Mutations in a minibinder designed against a molybdopterin synthase sulfur carrier subunit

Target, the molybdopterin synthase sulfur carrier subunit from Synechococcus: MTTATVRVLLFGRLREEHGWRERRVELPRPATTAAQLQEALGIHCPGLRWAVNQDFAPPDHLLQPDDELAFLPPITGG

Starting binder, 74 residues: LKSVEEVIKELEKVKSLDDLRRFIKENGYVDGDDVVFEFPGNVVIIKGNAEISEELLRVIRMELRALHERLKNR

The predicted pose of the binder on its target:
Amino acid sequence: MTTATVRVLLFGRLREEHGWRERRVELPRPATTAAQLQEALGIHCPGLRWAVNQDFAPPDHLLQPDDELAFLPPITGG
Amino acid sequence: LKSVEEVIKELEKVKSLDDLRRFIKENGYVDGDDVVFEFPGNVVIIKGNAEISEELLRVIRMELRALHERLKNR
Repeated sequence: MTTATVRVLLFGRLREEHGWRERRVELPRPATTAAQLQEALGIHCPGLRWAVNQDFAPPDHLLQPDDELAFLPPITGG
Repeated sequence: LKSVEEVIKELEKVKSLDDLRRFIKENGYVDGDDVVFEFPGNVVIIKGNAEISEELLRVIRMELRALHERLKNR
């Protein structure tokens, strides 16, 4: 009951590298930022962009229960 | 990136499924089964519905118009 979850979406190379597209994830603590959840999931991607409920967000954005967090790799291929 | 307003103007010209395919290619992209439209500050993600169809067109219209309305209220 006290455990909050969010939905995490992976795009592009992240989906391929990690083998999943969408996953419901428990927040490790009540005040969890987008970047902290990224680290907890073991996702490493230089130039990564975060979108929370379809608004681009900074890495220190605090996640709320039932948020949708999308990890979008940079559009540059090289 | 195009603004939501610019993309909405183009969306209003989509009359056929061929128009829809072109619209997505010019204004967004497909990632797996998802259709994605990126804007300054926002992204619209249409999950699990990437096949070109009247249903996809209806969902795109609904989602982009909803974003436009939300941004107008900021």

The site lay mainly on the target's β-strands, where Leu9, Phe11, Phe56 and Leu72 offered nonpolar surface among charged side chains. In the starting model, binder strand 3 hydrogen-bonded backbone to backbone with target Gln54 through Val43, and the preceding Gly41 did the same with target Phe56. Binder Asp31, Val36 and Ile45 lay against target Phe11. Salt bridges joined binder Asp31, Asp34, Glu38 and Arg70 to target Arg15, Arg21, Arg49 and Asp55, respectively, and binder Lys47 to target Glu22 and Glu68.

All structures and effects on binding were computational calls on modelled interfaces, not measurements. At each step, mutations were made in the parent sequence, meaning the best binder design up to that point, and the variant was compared with it.

Step 1. R70Y was predicted to be very harmful. Arg70, on binder helix 3, had formed a salt bridge with target Asp55, which a neutral aromatic ring cannot do. The variant could not be placed reliably on the target, so it was unclear whether the lost charge or the added ring mattered more. The starting design remained the parent sequence.

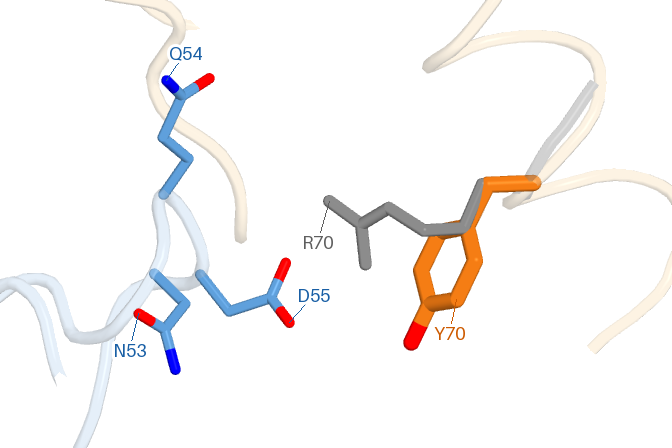
R70Y superimposed on the parent pose near target Asn53, Gln54 and Asp55, with the old side chain in gray, the new one in orange and target residues in blue. Each close-up shows one of several predicted models, with close polar atoms joined by dashes; the description keeps to bonds found in a majority of the models.

Step 2. I45F was predicted to be harmless but no real help. On binder strand 3, Ile45 had rested on target Phe11, and the larger phenylalanine also reached target Gln54 and Ala70. Binder Asp34 gained a salt bridge to target Arg15 as well. There appeared to be room for a ring here, but the wider contact brought no clear advantage, and Ile45 was kept.

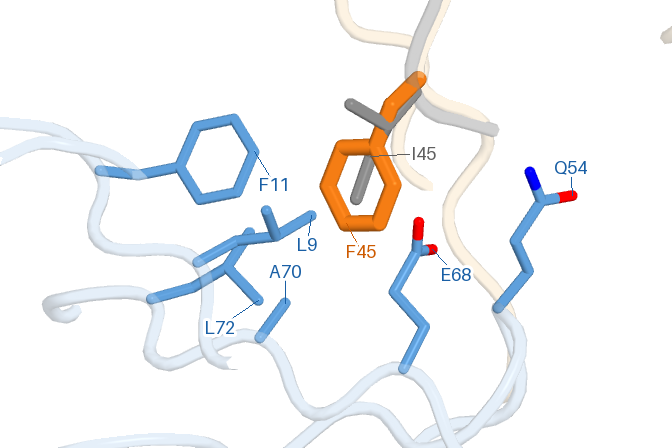
I45F with target Leu9, Phe11, Gln54 and Ala70.

Step 3. D31K+E38Q gave a much poorer predicted binder. Asp31, on binder strand 1, had paired with target Arg15 and hydrogen-bonded to the backbone of target Gly12, while Glu38, on strand 2, had paired with target Arg49. Reversing one charge and neutralizing the other probably spoiled the match to these arginines. No dependable model of the complex emerged, and the pair was discarded without their effects being separated.

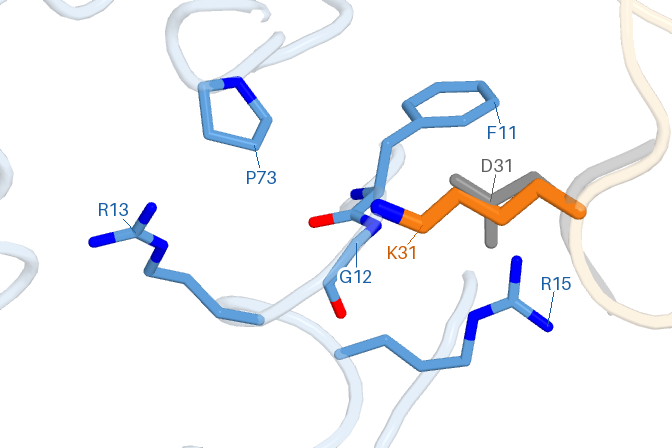
D31K laid over the parent pose beside target Phe11, Gly12 and Arg15.

Step 4. E38H+V43R+R70K came out far behind in the prediction and was dropped. Histidine removed the binder's negative charge opposite target Arg49. Arginine put a long, charged side chain where Val43 had fitted against target Gln54 and Phe56, and lysine kept the charge facing target Asp55 but shortened its reach. Any of these could have contributed, since the variant's position on the target was too uncertain to read.

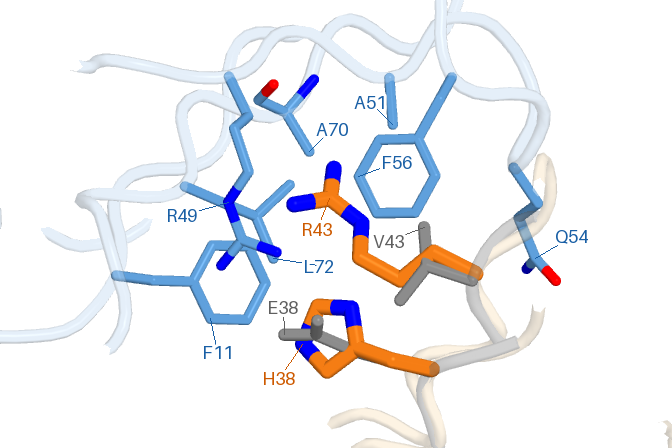
V43R and E38H overlaid on the parent pose, with target Phe11, Arg49, Gln54 and Phe56.

Step 5. V44L produced a better predicted binder and became the parent sequence. Both valine and leucine at this strand 3 position only grazed target Gln54, so direct contact did not explain the gain. Leucine may have improved the seating of the binder's sheet. Binder Asp34 gained a salt bridge to target Arg15, but the same bridge had appeared in step 2 without benefit.

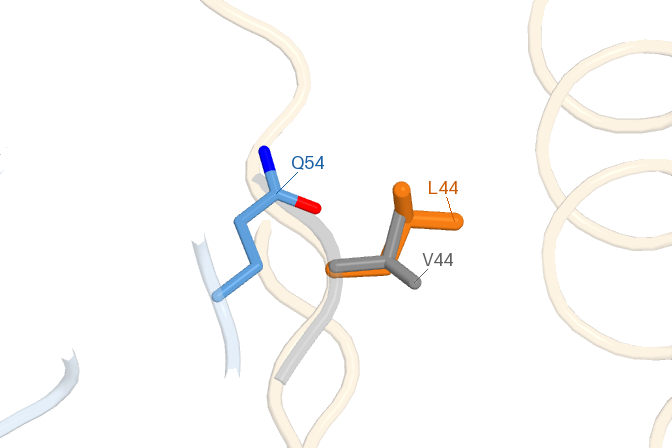
V44L next to target Gln54.

Step 6. Y29Q+V36I was predicted to be harmful. On binder strand 1, Tyr29 had brushed target Leu72, and glutamine brushed target Ile75 instead. On strand 2, isoleucine lay against target Phe11 just as Val36 had. Binder Asp34 and Glu38 picked up packing on target Phe11 and Phe56, respectively, while binder Asp33 lost a salt bridge to target Arg21. These shifts suggested a small, unfavorable resettling of the sheet, and neither mutation was retained.

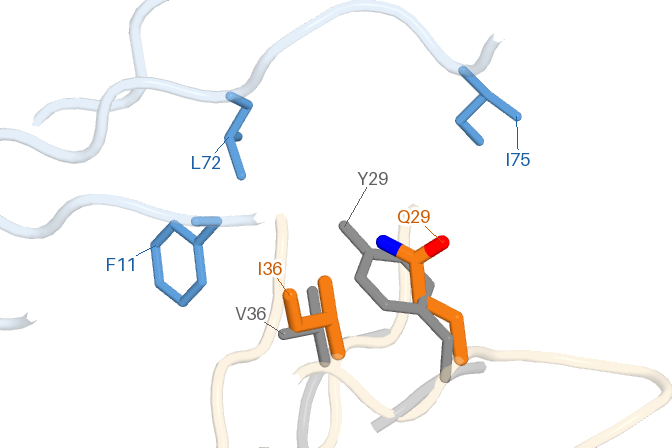
V36I and Y29Q with target Phe11, Leu72 and Ile75.

Step 7. With D31E+L44W+R70Q, the design fell far behind in the prediction. Glutamate preserved the charge of binder Asp31 but lengthened it, perhaps too much for the fit to target Gly12 and Arg15. Tryptophan added considerable bulk to binder strand 3, and glutamine removed the charge paired with target Asp55. Without a trustworthy pose these explanations could not be distinguished, and the parent sequence stood.

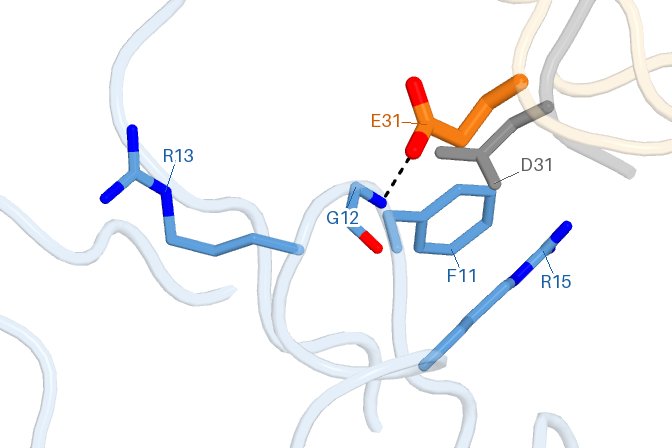
D31E near target Phe11, Gly12 and Arg15.

Step 8. V43L+A66N+N73R came out ahead in the prediction, and all three mutations were carried forward. Leu43 kept the backbone hydrogen bond to target Gln54 and packed against Gln54, Phe56 and Leu72, as valine had in the parent sequence. Binder positions 66 and 73, on helix 3, had no lasting contact with the target before or after. Binder Ile45 now packed against target Gln54, while binder Asn42 lost its hydrogen bond to target Asp55. Leucine may have filled the nonpolar patch more snugly, although it was not tested alone.

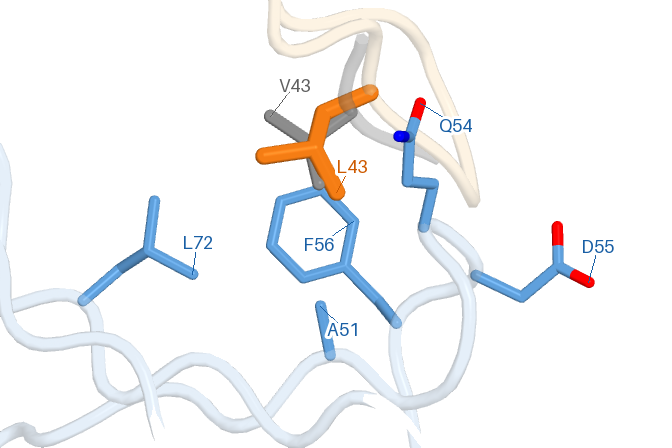
V43L among target Ala51, Gln54, Phe56 and Leu72.

Step 9. V36I+L44V yielded a poorer predicted binder and was not kept. Position 36 still lay on target Phe11, and position 44 still only skimmed target Gln54. However, binder Ile45 lost both its packing and a backbone hydrogen bond to Gln54. New contacts from binder Tyr29 to target Ile75 and from binder Asn42 to target Asp55 evidently did not compensate. The outcome agreed with the preference for Leu44 in step 5, though V36I may have shared in the loss.

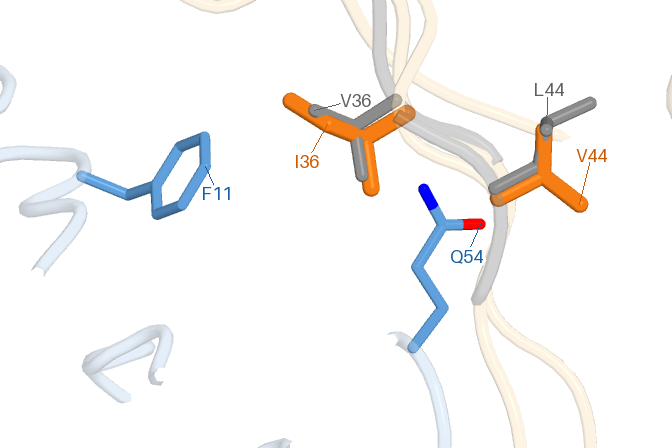
V36I and L44V with target Phe11 and Gln54.

Step 10. G41N+N42S was predicted to be harmful, leaving the parent sequence unchanged. In the binder loop before strand 3, Asn41 kept glycine's backbone hydrogen bond to target Phe56. Ser42, like asparagine, made only glancing contact with target Gln54, Asp55 and Phe56. Further along, binder Ile45 again lost its backbone hydrogen bond to Gln54. Glycine permits tight turns, so replacing it may have disturbed the alignment of the following strand.

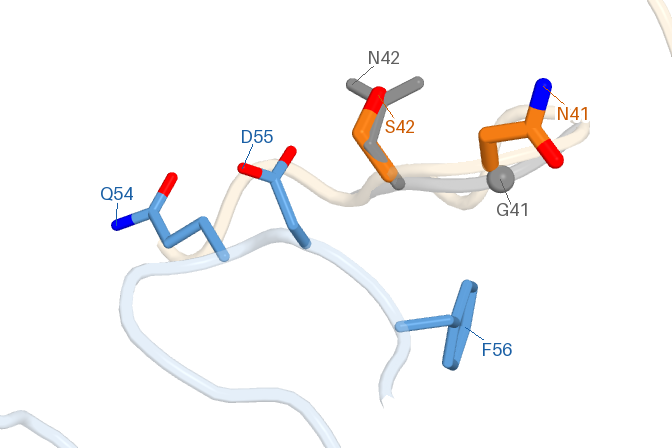
G41N and N42S alongside target Gln54, Asp55 and Phe56.

Step 11. D31V made a far poorer predicted binder and was rejected. Valine still packed against target Phe11 and Arg15 and kept the backbone hydrogen bond to Arg15. It could not reproduce aspartate's salt bridge to Arg15 or its hydrogen bond to the target Gly12 backbone. As a lone mutation, it pointed to the binder's carboxylate as the important feature here, consistent with steps 3 and 7.

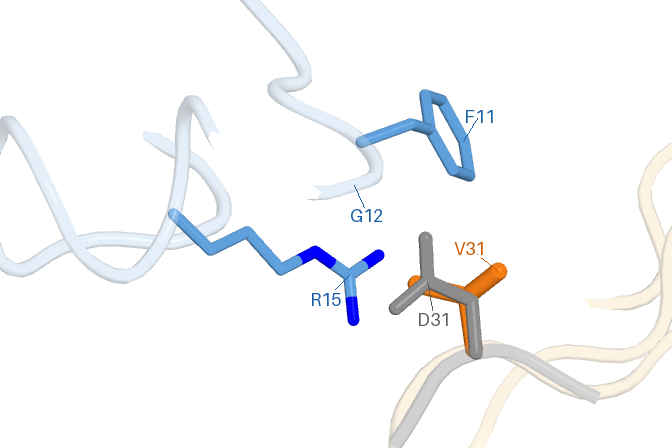
D31V with target Phe11, Gly12 and Arg15.

Step 12. Y29N+F39L+R70Y landed far behind in the prediction and was set aside. Binder Tyr29 and Phe39 had made only marginal contact with target Leu72 and Phe56, respectively, though their rings may have supported the binder's own fold. Tyrosine again displaced the arginine paired with target Asp55. No credible pose was obtained, as in step 1, so R70Y might have been enough to account for the result.

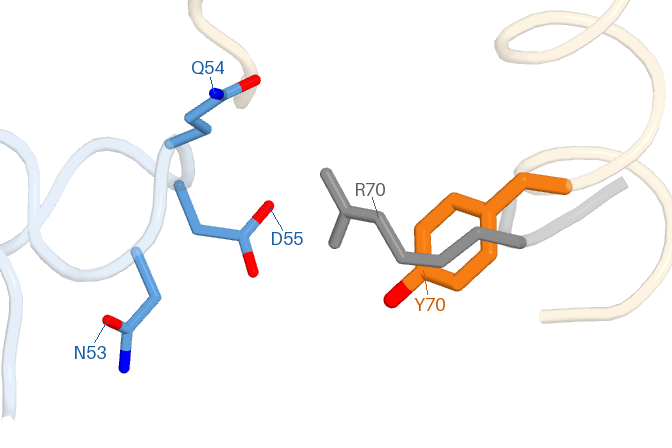
R70Y near target Asn53, Gln54 and Asp55.

Step 13. V59R+R70E was predicted to be helpful and gave the new parent sequence. Binder position 59, on helix 3, stayed clear of the target, and Glu70 gave up the salt bridge to target Asp55 without forming a stable contact of its own. In the resulting model, binder Arg74 paired with Asp55, which may have covered the loss. Arg70 was thus dispensable in this background, and its lost bridge was probably not the whole explanation for the earlier results. The contacts did not reveal which mutation produced the gain.

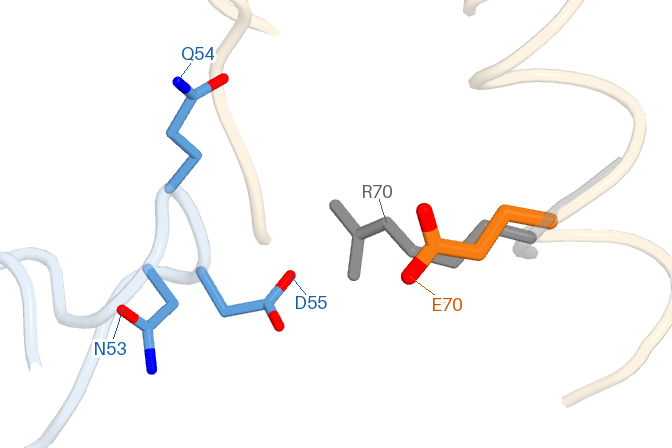
R70E near target Asn53, Gln54 and Asp55.

Step 14. R74K came out behind in the prediction. Arg74, the binder's C-terminal residue, had formed a salt bridge with target Asp55, whereas lysine scarcely reached it. Since the charge was the same, arginine's greater length and broad guanidinium group probably made the difference. Arg74 was retained.

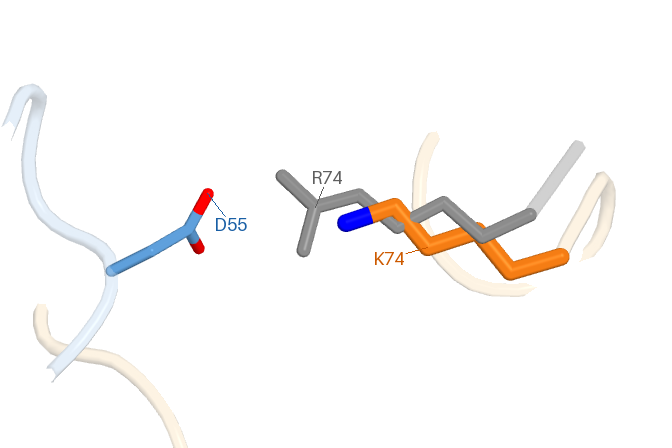
R74K with target Asp55.

Step 15. G32Q+N42I was predicted to be strongly harmful. Gln32, in a binder loop, packed against target Arg15, which glycine had hardly touched, and binder Asp31 and Asp34 also gained contacts with that arginine. Ile42 remained as peripheral to target Gln54, Asp55 and Phe56 as asparagine had been, while binder Ile45 lost its packing on Gln54. The contacts did not explain so large a drop, though glycine and asparagine both suit turns and their replacement may have strained the backbone. Neither mutation was adopted.

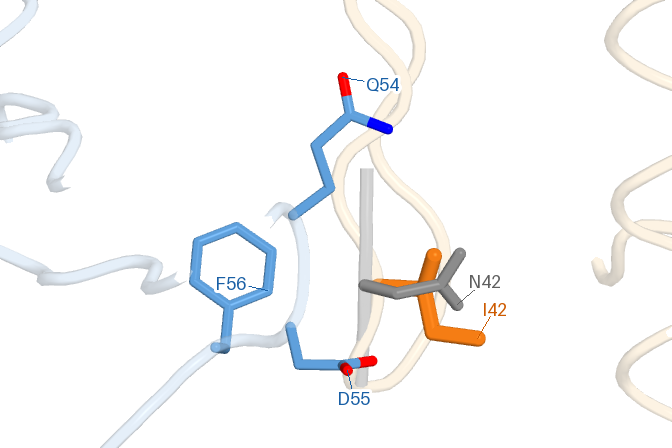
N42I beside target Gln54, Asp55 and Phe56.

Step 16. I45F+K47Y gave a much poorer predicted binder and was discarded. Phe45 extended the binder's packing from target Phe11 and Gln54 to Leu9 and Ala70, but lost the backbone hydrogen bond to Gln54. In the adjoining loop, Tyr47 lay on target Leu9 and hydrogen-bonded to Glu68, replacing lysine's salt bridges with target Glu22 and Glu68. Because I45F had been neutral in step 2, the lost charge was the likelier cause, although the parent sequence had changed since then.

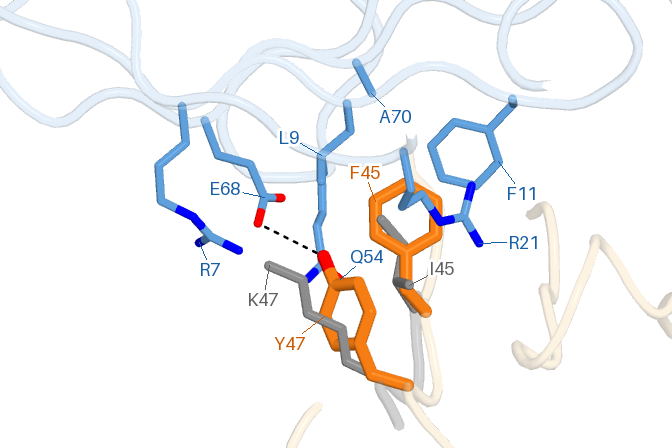
I45F and K47Y with target Leu9, Phe11, Gln54 and Glu68.

The best design overall, from step 13, carried V43L+V44L+V59R+A66N+R70E+N73R. It was a far better predicted binder than the starting design, and its interface was modelled with confidence.

Final sequence: LKSVEEVIKELEKVKSLDDLRRFIKENGYVDGDDVVFEFPGNLLIIKGNAEISEELLRRIRMELRNLHEELKRR

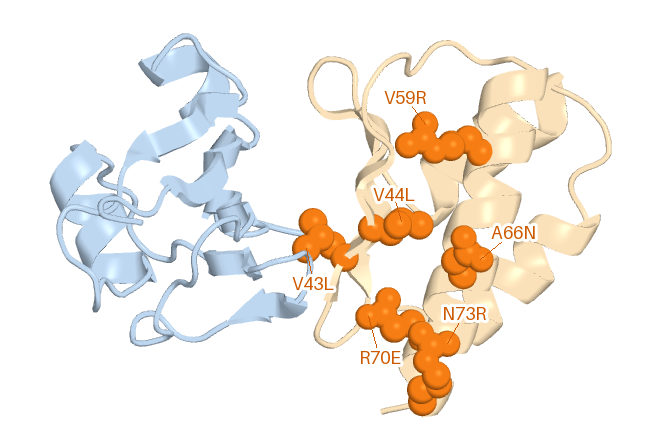
The whole final complex, with the target in pale blue, the binder in pale orange and side chains that differ from the start as orange spheres.

For this target, the predictions favored a binder strand held by backbone hydrogen bonds, from Leu43 and Ile45 to target Gln54 and from the adjacent Gly41 to target Phe56. Aliphatic side chains at binder positions 36, 43 and 45 covered target Phe11, and leucine at 44 helped despite little direct contact. Around this center, the favored design matched the target's charges. Binder Asp31 had the clearest support, engaging target Gly12, Arg15 and Arg21, while binder Asp34 and Glu38 faced target Arg21 and Arg49. Binder Lys47 met target Glu22 and Glu68, and arginine was preferred to lysine at binder position 74, opposite target Asp55.

The predictions argued against removing the carboxylate at binder position 31 or placing tyrosine at 70. On evidence from combined mutations only, they also discouraged neutralizing positions 38 and 47, putting a charge at 43, or replacing Tyr29, Gly32, Val36, Gly41 or Asn42. Extra packing did not by itself improve predicted binding, and the favored design kept both its charge pairs and its strand alignment.